Engineer: The target is an aldo/keto reductase family oxidoreductase from Thermoprotei: MRLCDKEASPLGLGTWGMGGGFWSPDHSRDDVYVNAIRYAYERGIRVFDTAEMYGGGHTEELVGRALADVADDVIIISKVWPNHFHYDDLVRSAEASRRRLGVKSIDVYLLHWPSRDVPLQESIRALEDLVDRGVIRCMGVSNFDRQLLEEAMSLARRHEVVVDEVEYSVYNRWAERDLIPFARQAGVTIVAYSPLGRGSVSSDSRLARVGAKYGKTPVQVALNYLMRSSLPIPKASRKEHIDELLGAVGWSLSDEDYNYIRSL

The starting nanobody is: EVQLVESGGGVVQPGGSLRLSCAASGSTSSILAMYWYRQAAGIERELIATIIRSGVTYYVDSVKGRFTISRDNSENTMYLQMNSLRAEDTGLYYCAARAIGRGGVREYWGQGTLVTVSS

Here is the predicted structure of the unmutated complex.
Amino acid sequence: MRLCDKEASPLGLGTWGMGGGFWSPDHSRDDVYVNAIRYAYERGIRVFDTAEMYGGGHTEELVGRALADVADDVIIISKVWPNHFHYDDLVRSAEASRRRLGVKSIDVYLLHWPSRDVPLQESIRALEDLVDRGVIRCMGVSNFDRQLLEEAMSLARRHEVVVDEVEYSVYNRWAERDLIPFARQAGVTIVAYSPLGRGSVSSDSRLARVGAKYGKTPVQVALNYLMRSSLPIPKASRKEHIDELLGAVGWSLSDEDYNYIRSL
Amino acid sequence: EVQLVESGGGVVQPGGSLRLSCAASGSTSSILAMYWYRQAAGIERELIATIIRSGVTYYVDSVKGRFTISRDNSENTMYLQMNSLRAEDTGLYYCAARAIGRGGVREYWGQGTLVTVSS
């Protein structure tokens, strides 16, 4: 699959929680996280999702370290937090993220959340100028519903909105109502965050019964379902968990099993 | 496919008013937003006003309070009401639309209508 003129893997790796929390760096496990990101790449992951807010930027540093020699071979998604949505702050944040990542350009740069305080037009103008300057390659949004996505696309006059990153899982299918059908028609990639929800997937007997037909775990079934209409970015920091995620790739639920899961 | 035809351009004195129209035809139900651009001699086209499907409007600072974009859904026509015109408003005014088409989002343009503010 193609995203921002690069080859994307069918799922990516989310990095929330690596290198700290909300604006708060934690360096104590850097080697663990660098190794996990690198292992995911070696196993075929080509999409890596981060943000300036994650660990106060430290997570971006870890992603940059892990992927330094393969930056041209991957798609790095990062995001600007709403407190930086005014033009000058947005440009400054993008440059800071690019430096922390150690890349020539950020592949995809997203508005992390909608803002009620900064007019969307101003933020979109800043994103387009960043594309023109080569600081970012492609622009997108996150947590936008269909109406807000339409607005962002209407305001983008020089470059396309290529991604809307939203919460999407078997247990939270709000995006299936109107956002996913619209994004498909408009050529916008849906990136699914929290695709395994808050737990429970691995112990869901309904998903386990479907998985038994294919020799797959409930996690692999859930991700395979979501991959039909989105690019899921699950989190994992251990090799065996990364291996399990990749078992969702290379096969397909039957239409009957897909529709069964959709009806839950 | 969408076709756009502008009208209403002309010569007007400073401080005067003019109303531009943009008639849309073809696959108009697929339109996401419509736009007015202007182009003064020797300068790149400048976006000046936007109206999106929901009815929300946007303006550049140089026209805020003087220009109003609106539309009549029953006739698939967009308007630009231009008040308190100034010499620097002189130029070609283009209507544009963004719509869902084959292969995603497509851009459509009108031919332009000339506005001259004589001083």
């Amino acid at each position: 699959m193609r995203l921002c003129d690069k080859e994307a893997s069918p799922l990516g790796l989310g990095t929330w929680g690596m290198g700290g929390g909300f604006w708060s760096p934690d360096h104590s496990r850097d080697d663990v996280y660098v190794n996990a990101i690198r292992y995911a790449y070696e196993r075929g992951i080509r999409v890596f999702d981060t943000a300036e807010m994650y660990g106060g930027g430290h997570t971006e540093e870890l992603v940059g370290r892990a992927l330094a020699d393969v930056a041209d071979d991957v798609i790095i998604i990062s995001k600007v937090w709403p407190n930086h949505f005014h033009y000058d702050d947005l440009v400054r944040s993008a440059e800071a993220s690019r430096r922390r990542l150690g890349v020539k350009s950020i592949d995809v740069y997203l508005l992390h959340w909608p803002s009620r305080d900064v007019p969307l037009q101003e933020s979109i103008r800043a994103l387009e100028d960043l594309v023109d300057r080569g600081v970012i390659r492609c622009m997108g949004v996150s947590n936008f519903d269909r109406q807000l996505l339409e607005e962002a696309m209407s305001l983008a006059r020089r470059h396309e909105v290529v991604v809307d990153e939203v919460e999407y899982s078997v247990y939270n299918r709000w995006a299936e109502r109107d956002l996913i059908p619209f994004a498909r028609q408009a050529g916008v990639t849906i990136v699914a965050y929290s695709p395994l929800g808050r737990g429970s997937v691995s112990s869901d007997s309904r998903l386990a019964r479907v998985g038994a037909k294919y020799g797959k775990t409930p996690v692999q079934v859930a991700l395979n379902y979501l991959m039909r209409s989105s690019l899921p970015i699950p989190k994992a920091s251990r090799k065996e968990h990364i291996d399990e995620l990749l078992g969702a790739v290379g096969w397909s639920l039957s239409d009957e099993d897909y529709n069964y899961i959709r009806s839950l | 496919e969408v076709q756009l035809v502008e009208s209403g351009g002309g010569v007007v004195q400073p401080g005067g008013s003019l109303r531009l129209s943009c008639a849309a035809s073809g696959s108009t139900s697929s339109i996401l937003a419509m736009y007015w651009y202007r182009q003064a001699a020797g300068i790149e086209r400048e976006l000046i006003a936007t109206i999106i499907r929901s009815g929300v409007t946007y303006y550049v600072d140089s026209v805020k309070g003087r220009f109003t974009i609106s539309r009549d859904n029953s006739e698939n026509t967009m308007y630009l009401q231009m008040n308190s015109l100034r010499a620097e408003d002189t130029g070609l005014y283009y209507c544009a639309a963004r719509a869902i088409g084959r292969g995603g989002v497509r851009e459509y343009w009108g031919q332009g209508t000339l506005v001259t503010v004589s001083s």

How does it sit on the target?

Analyst: All structures and binding effects here are computed estimates, untested by experiment. Numbering is sequential along each chain, without an antibody scheme.

The nanobody covers a mostly helical patch. Its L32, I100 and V105 lie around target F182 and A186. Binder I52 and Y58 rest against target E151, while binder R53 pairs with target E150. In an adjoining loop, target R157 is surrounded by binder Y35, Y37, L47, R98 and E107.

Engineer: The first step is E107D, in CDR3. What happens?

Analyst: The glutamate forms a salt bridge with target R157. With aspartate, the design is predicted to bind far better and becomes the parent, the design on which further substitutions are made. D107 makes the same bridge. A shorter acid may fit these surroundings more comfortably, but the contacts do not explain so large a gain.

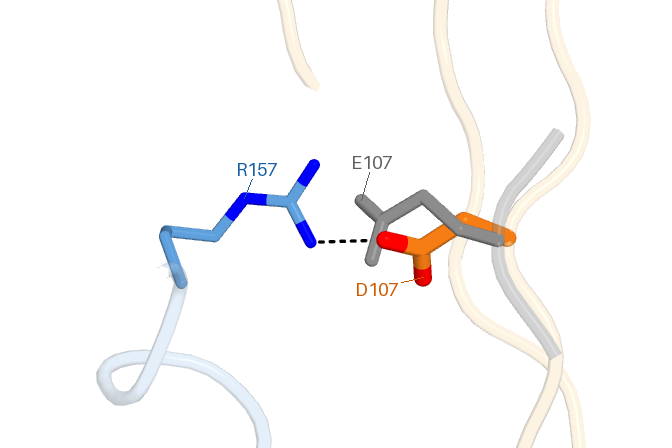
Binder E107D beside target R157, with the old side chain in gray, the new one in orange and the target in blue. The close-ups each come from a single predicted structure, whose polar contacts are dashed; the description keeps to bonds found in a majority of the models.

Engineer: What about R98Q, in the same loop?

Analyst: Binder R98 hydrogen-bonds to the backbone of target M153 and A156, close to the like charge of R157. Glutamine is predicted to destabilize the complex greatly, so arginine stays. No reliable pose emerges. Reaching that backbone with a long, positive side chain may matter more than relieving repulsion.

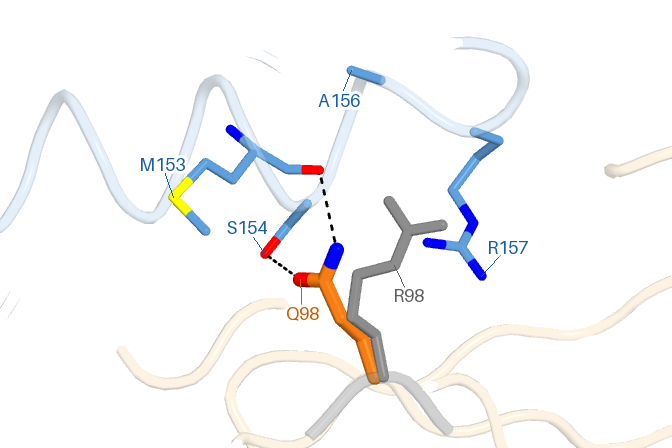
Binder R98Q with target M153, S154, A156 and R157.

Engineer: And Y35H, in CDR1?

Analyst: The tyrosine hydrogen-bonds to the backbone of target S154 and to R157, against which it also lies. The histidine variant is a much poorer predicted binder and is dropped. Its placement is uncertain, but the smaller ring plausibly cannot span both partners.

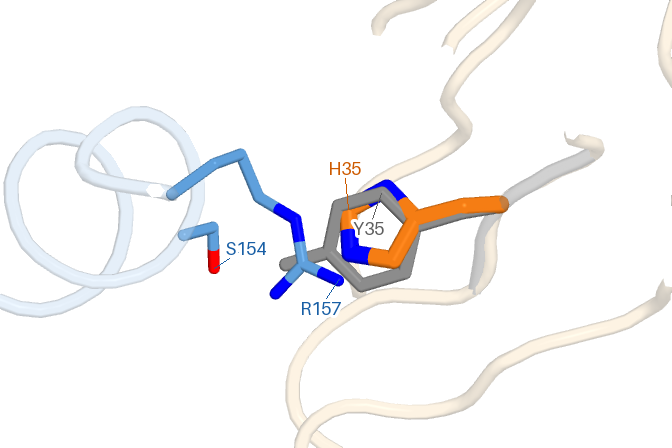
Binder Y35H, overlaid on the parent's pose, with target S154 and R157.

Engineer: How does Y35F compare with the parent?

Analyst: The same tyrosine contacts with target S154 and R157 are at stake. This variant is also predicted to bind far worse, and Y35 remains. There is no trustworthy pose, but phenylalanine lacks only the hydroxyl, which suggests that this hydrogen-bonding group matters.

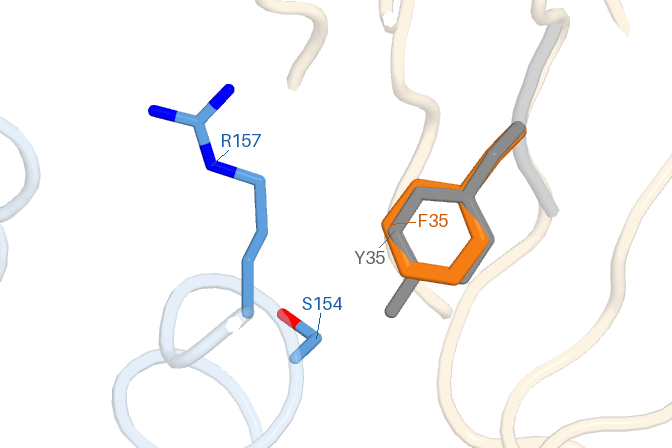
Binder Y35F with target S154 and R157.

Engineer: What does A33T do nearby?

Analyst: Binder A33 only grazes target S154. Threonine is predicted to destabilize the complex severely and is not kept. The variant cannot be placed with confidence. Perhaps there is no room here for a branched side chain.

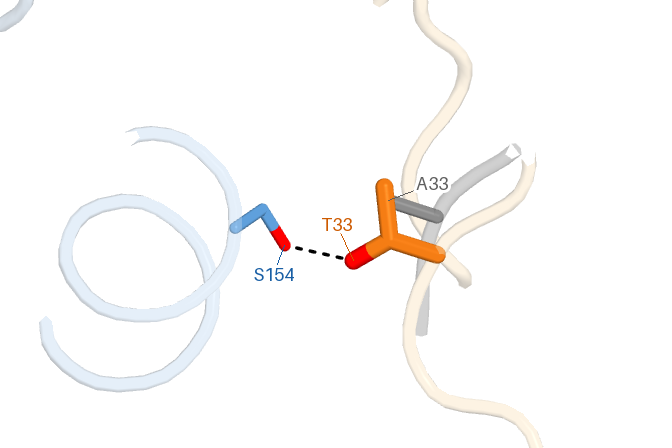
Binder A33T beside target S154.

Engineer: How about L32N+G104Y?

Analyst: In CDR1, L32 rests on target E150 and F182, while G104 in CDR3 brushes target Q185. The pair makes a far poorer predicted binder, leaving the parent unchanged. No dependable pose results. Asparagine may sacrifice nonpolar packing, or tyrosine may crowd the loop, but their effects cannot be separated.

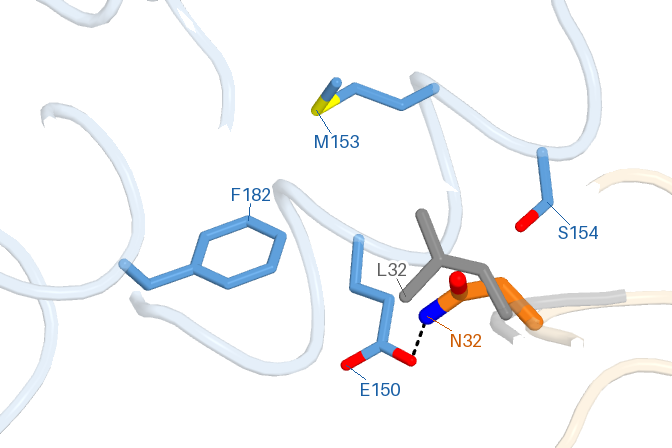
Binder L32N with target E150, M153, S154 and F182.

Engineer: What follows from R53V, in CDR2?

Analyst: The arginine forms a salt bridge with target E150, although it also approaches the target's positive R146. The valine variant is predicted to bind worse, so R53 stays. Valine scarcely reaches E150, and binder L32 loses its packing there too. The bridge seems to be worth more than the nearby repulsion costs.

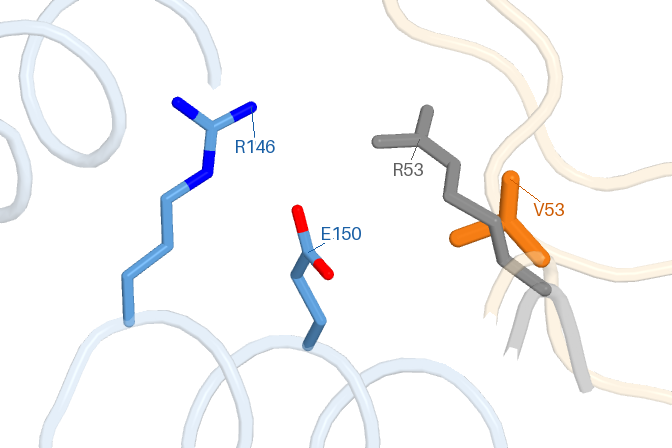
Binder R53V with target R146 and E150.

Engineer: And I100A+D107E, both in CDR3?

Analyst: Binder I100 lies across target F182, Q185 and A186, and binder D107 pairs with target R157. Together the substitutions are predicted to destabilize the complex greatly, and neither carries forward. The new geometry is unclear. Alanine probably gives up hydrophobic contact, but D107E reverses the first step and could account for much of the loss itself.

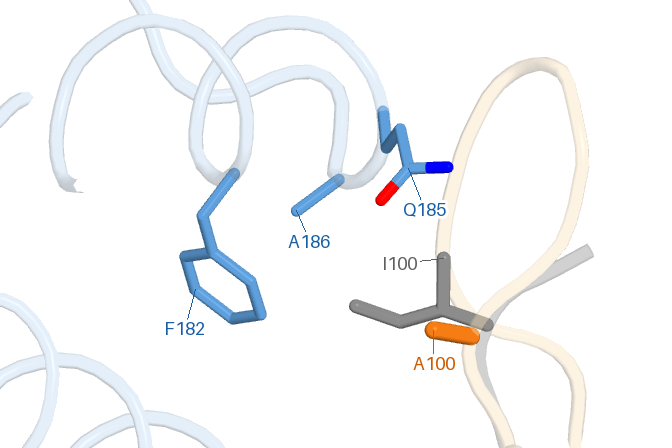
Binder I100A, overlaid on the parent's pose, with target F182, Q185 and A186.

Engineer: What happens with I52T+R98K?

Analyst: In CDR2, I52 sits against target E151 and S154, while binder R98 bonds to the backbone of target M153 and A156. This variant is a better predicted binder and becomes the parent, retaining D107.

K98 keeps those backbone bonds and, though still near target R157, forms a salt bridge with target E160 that arginine makes in the starting design but not after E107D. T52 only skims target S154, against which binder A33 now settles. Binder L32 loses its packing on target E150, as does binder I100 on target A186, and Y35 loses its hydrogen bond to target R157. The bridge may outweigh these losses, but neither substitution can be credited alone.

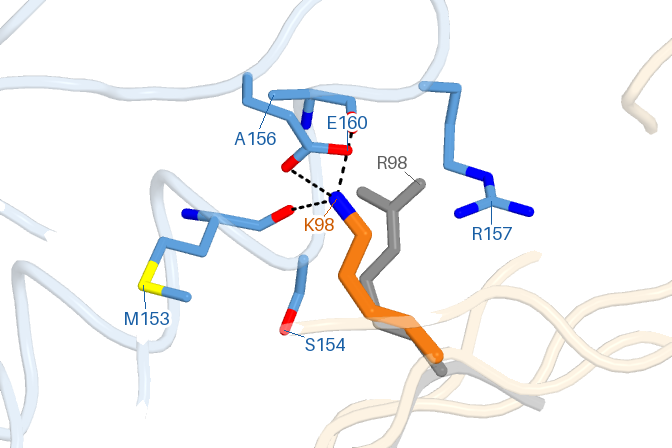
Binder R98K with target M153, S154, A156, R157 and E160.

Engineer: What does D107E do by itself on this parent?

Analyst: The aspartate still pairs with target R157. With glutamate, the design is predicted to bind about equally well, so D107 stays. E107 keeps the bridge but approaches the target's negative E160. Binder L32 gains packing and Y35 regains its bond to target R157, while binder I100 and V105 lose packing on target F182 and A186, respectively. The preference for the shorter acid apparently depends on the surrounding residues.

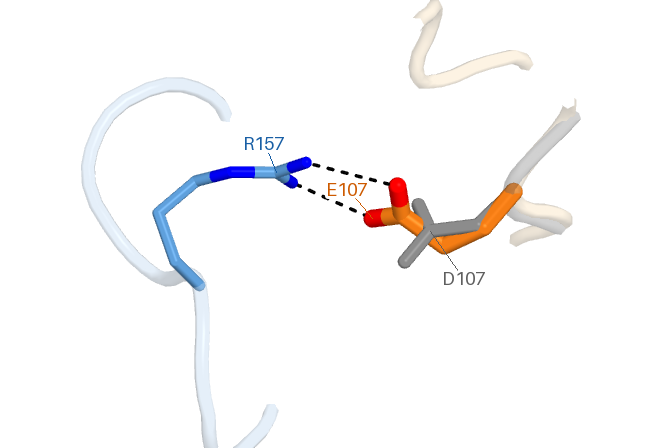
Binder D107E beside target R157.

Engineer: How does L32M+Y58R fare?

Analyst: Binder L32 touches target F182. In CDR2, Y58 lies against target Q121, E151 and L155 and hydrogen-bonds to E151. The variant is predicted to bind far worse and is set aside.

Yet M32 reaches target E150, M153 and F182, while R58 packs against target Q121 and L155, hydrogen-bonds to Q121 and forms a salt bridge with E151. These contacts do not explain the result. Immobilizing two flexible side chains may be costly, as may losing the aromatic ring.

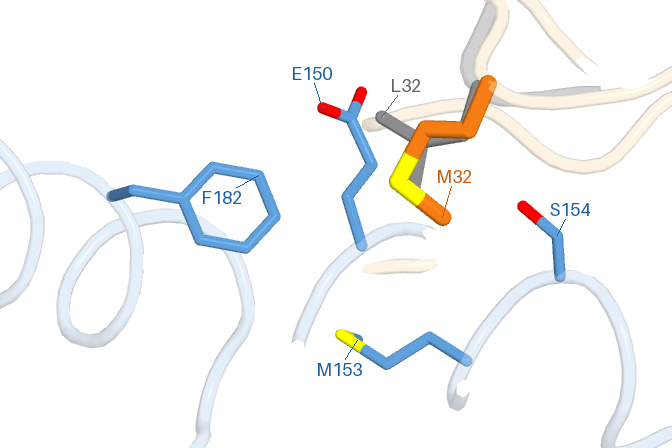
Binder L32M with target E150, M153, S154 and F182.

Engineer: What about G104T?

Analyst: This CDR3 glycine makes only glancing contact with target Q185, A186 and G187. Threonine is predicted to stabilize the complex and joins the parent. Its backbone hydrogen-bonds to that of target Q185. Binder L32 gains packing on target E150 and M153, and binder I100 replaces V105 against target A186. Because the new bond uses the main chain, threonine may act by favoring a suitable loop shape.

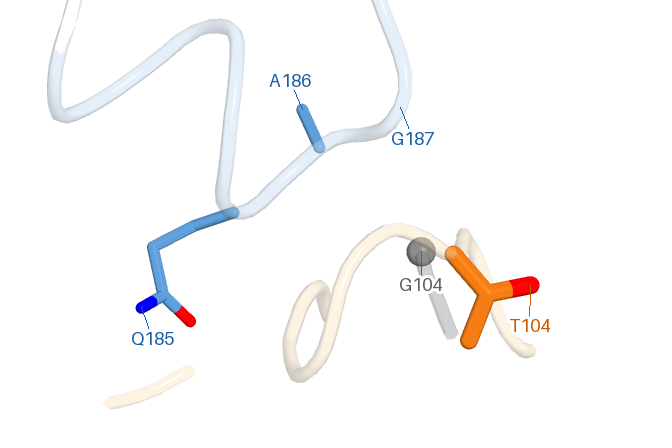
Binder G104T with target Q185, A186 and G187.

Engineer: And A33N+Y58N?

Analyst: Binder A33 now nestles against target S154, and binder Y58 covers target Q121 and L155. The result is a much poorer predicted binder, so both originals stay. Its pose is unresolved. Crowding at position 33 and loss of the ring at 58 would each fit earlier steps, but this one isolates neither.

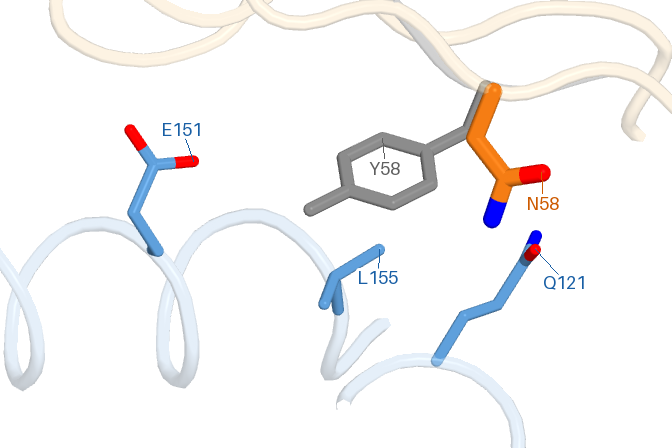
Binder Y58N, overlaid on the parent's pose, with target Q121, E151 and L155.

Engineer: What does L32D do?

Analyst: The leucine contacts target E150, M153 and F182. Aspartate is predicted to destabilize the complex sharply and is not kept. No convincing pose is available, but an acid would likely be repelled by E150 and poorly hydrated beside the two nonpolar residues.

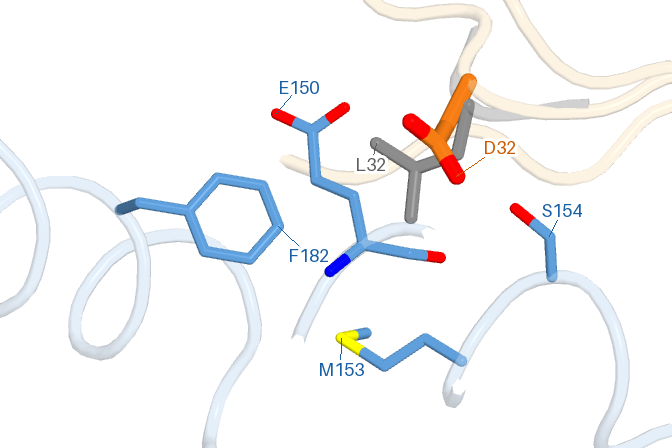
Binder L32D, overlaid on the parent's pose, with target E150, M153, S154 and F182.

Engineer: Which design ranks best overall?

Analyst: The one carrying I52T+R98K+G104T+E107D, which is predicted to bind far better than the start and has a confidently modelled interface: EVQLVESGGGVVQPGGSLRLSCAASGSTSSILAMYWYRQAAGIERELIATITRSGVTYYVDSVKGRFTISRDNSENTMYLQMNSLRAEDTGLYYCAAKAIGRGTVRDYWGQGTLVTVSS

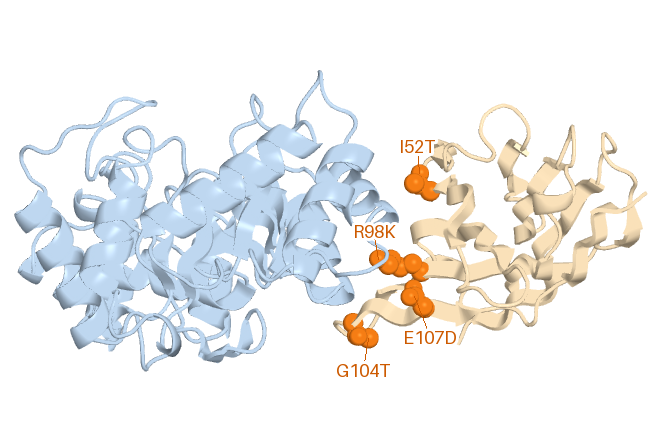
The whole final complex, with the target in pale blue, the binder in pale orange and side chains that differ from the start as orange spheres.

Engineer: What does this target want from a binder?

Analyst: In CDR1, the predictions favor leucine at 32 against target M153 and F182, a small alanine at 33, and tyrosine at 35 bonding to the backbone of target S154. In CDR2, they favor arginine at 53 opposite target E150 and tyrosine at 58 over target Q121 and L155. Binder T52 hydrogen-bonds to target E151 in the final model.

In CDR3, they favor a long, positive residue at 98, with lysine alongside T52 ranking best, to reach the target's backbone and E160. Binder I100 supplies nonpolar contact around target F182, and residues 101 to 104, ending in threonine, hydrogen-bond to target Q185. An acid at 107 meets target R157, with aspartate matching or beating glutamate.

The predictions argue against removing the hydroxyl at 35, putting threonine at 33, neutralizing 53 or 98, or placing an acid at 32. Replacing Y58 or I100 also looks risky, though that evidence comes only from paired substitutions.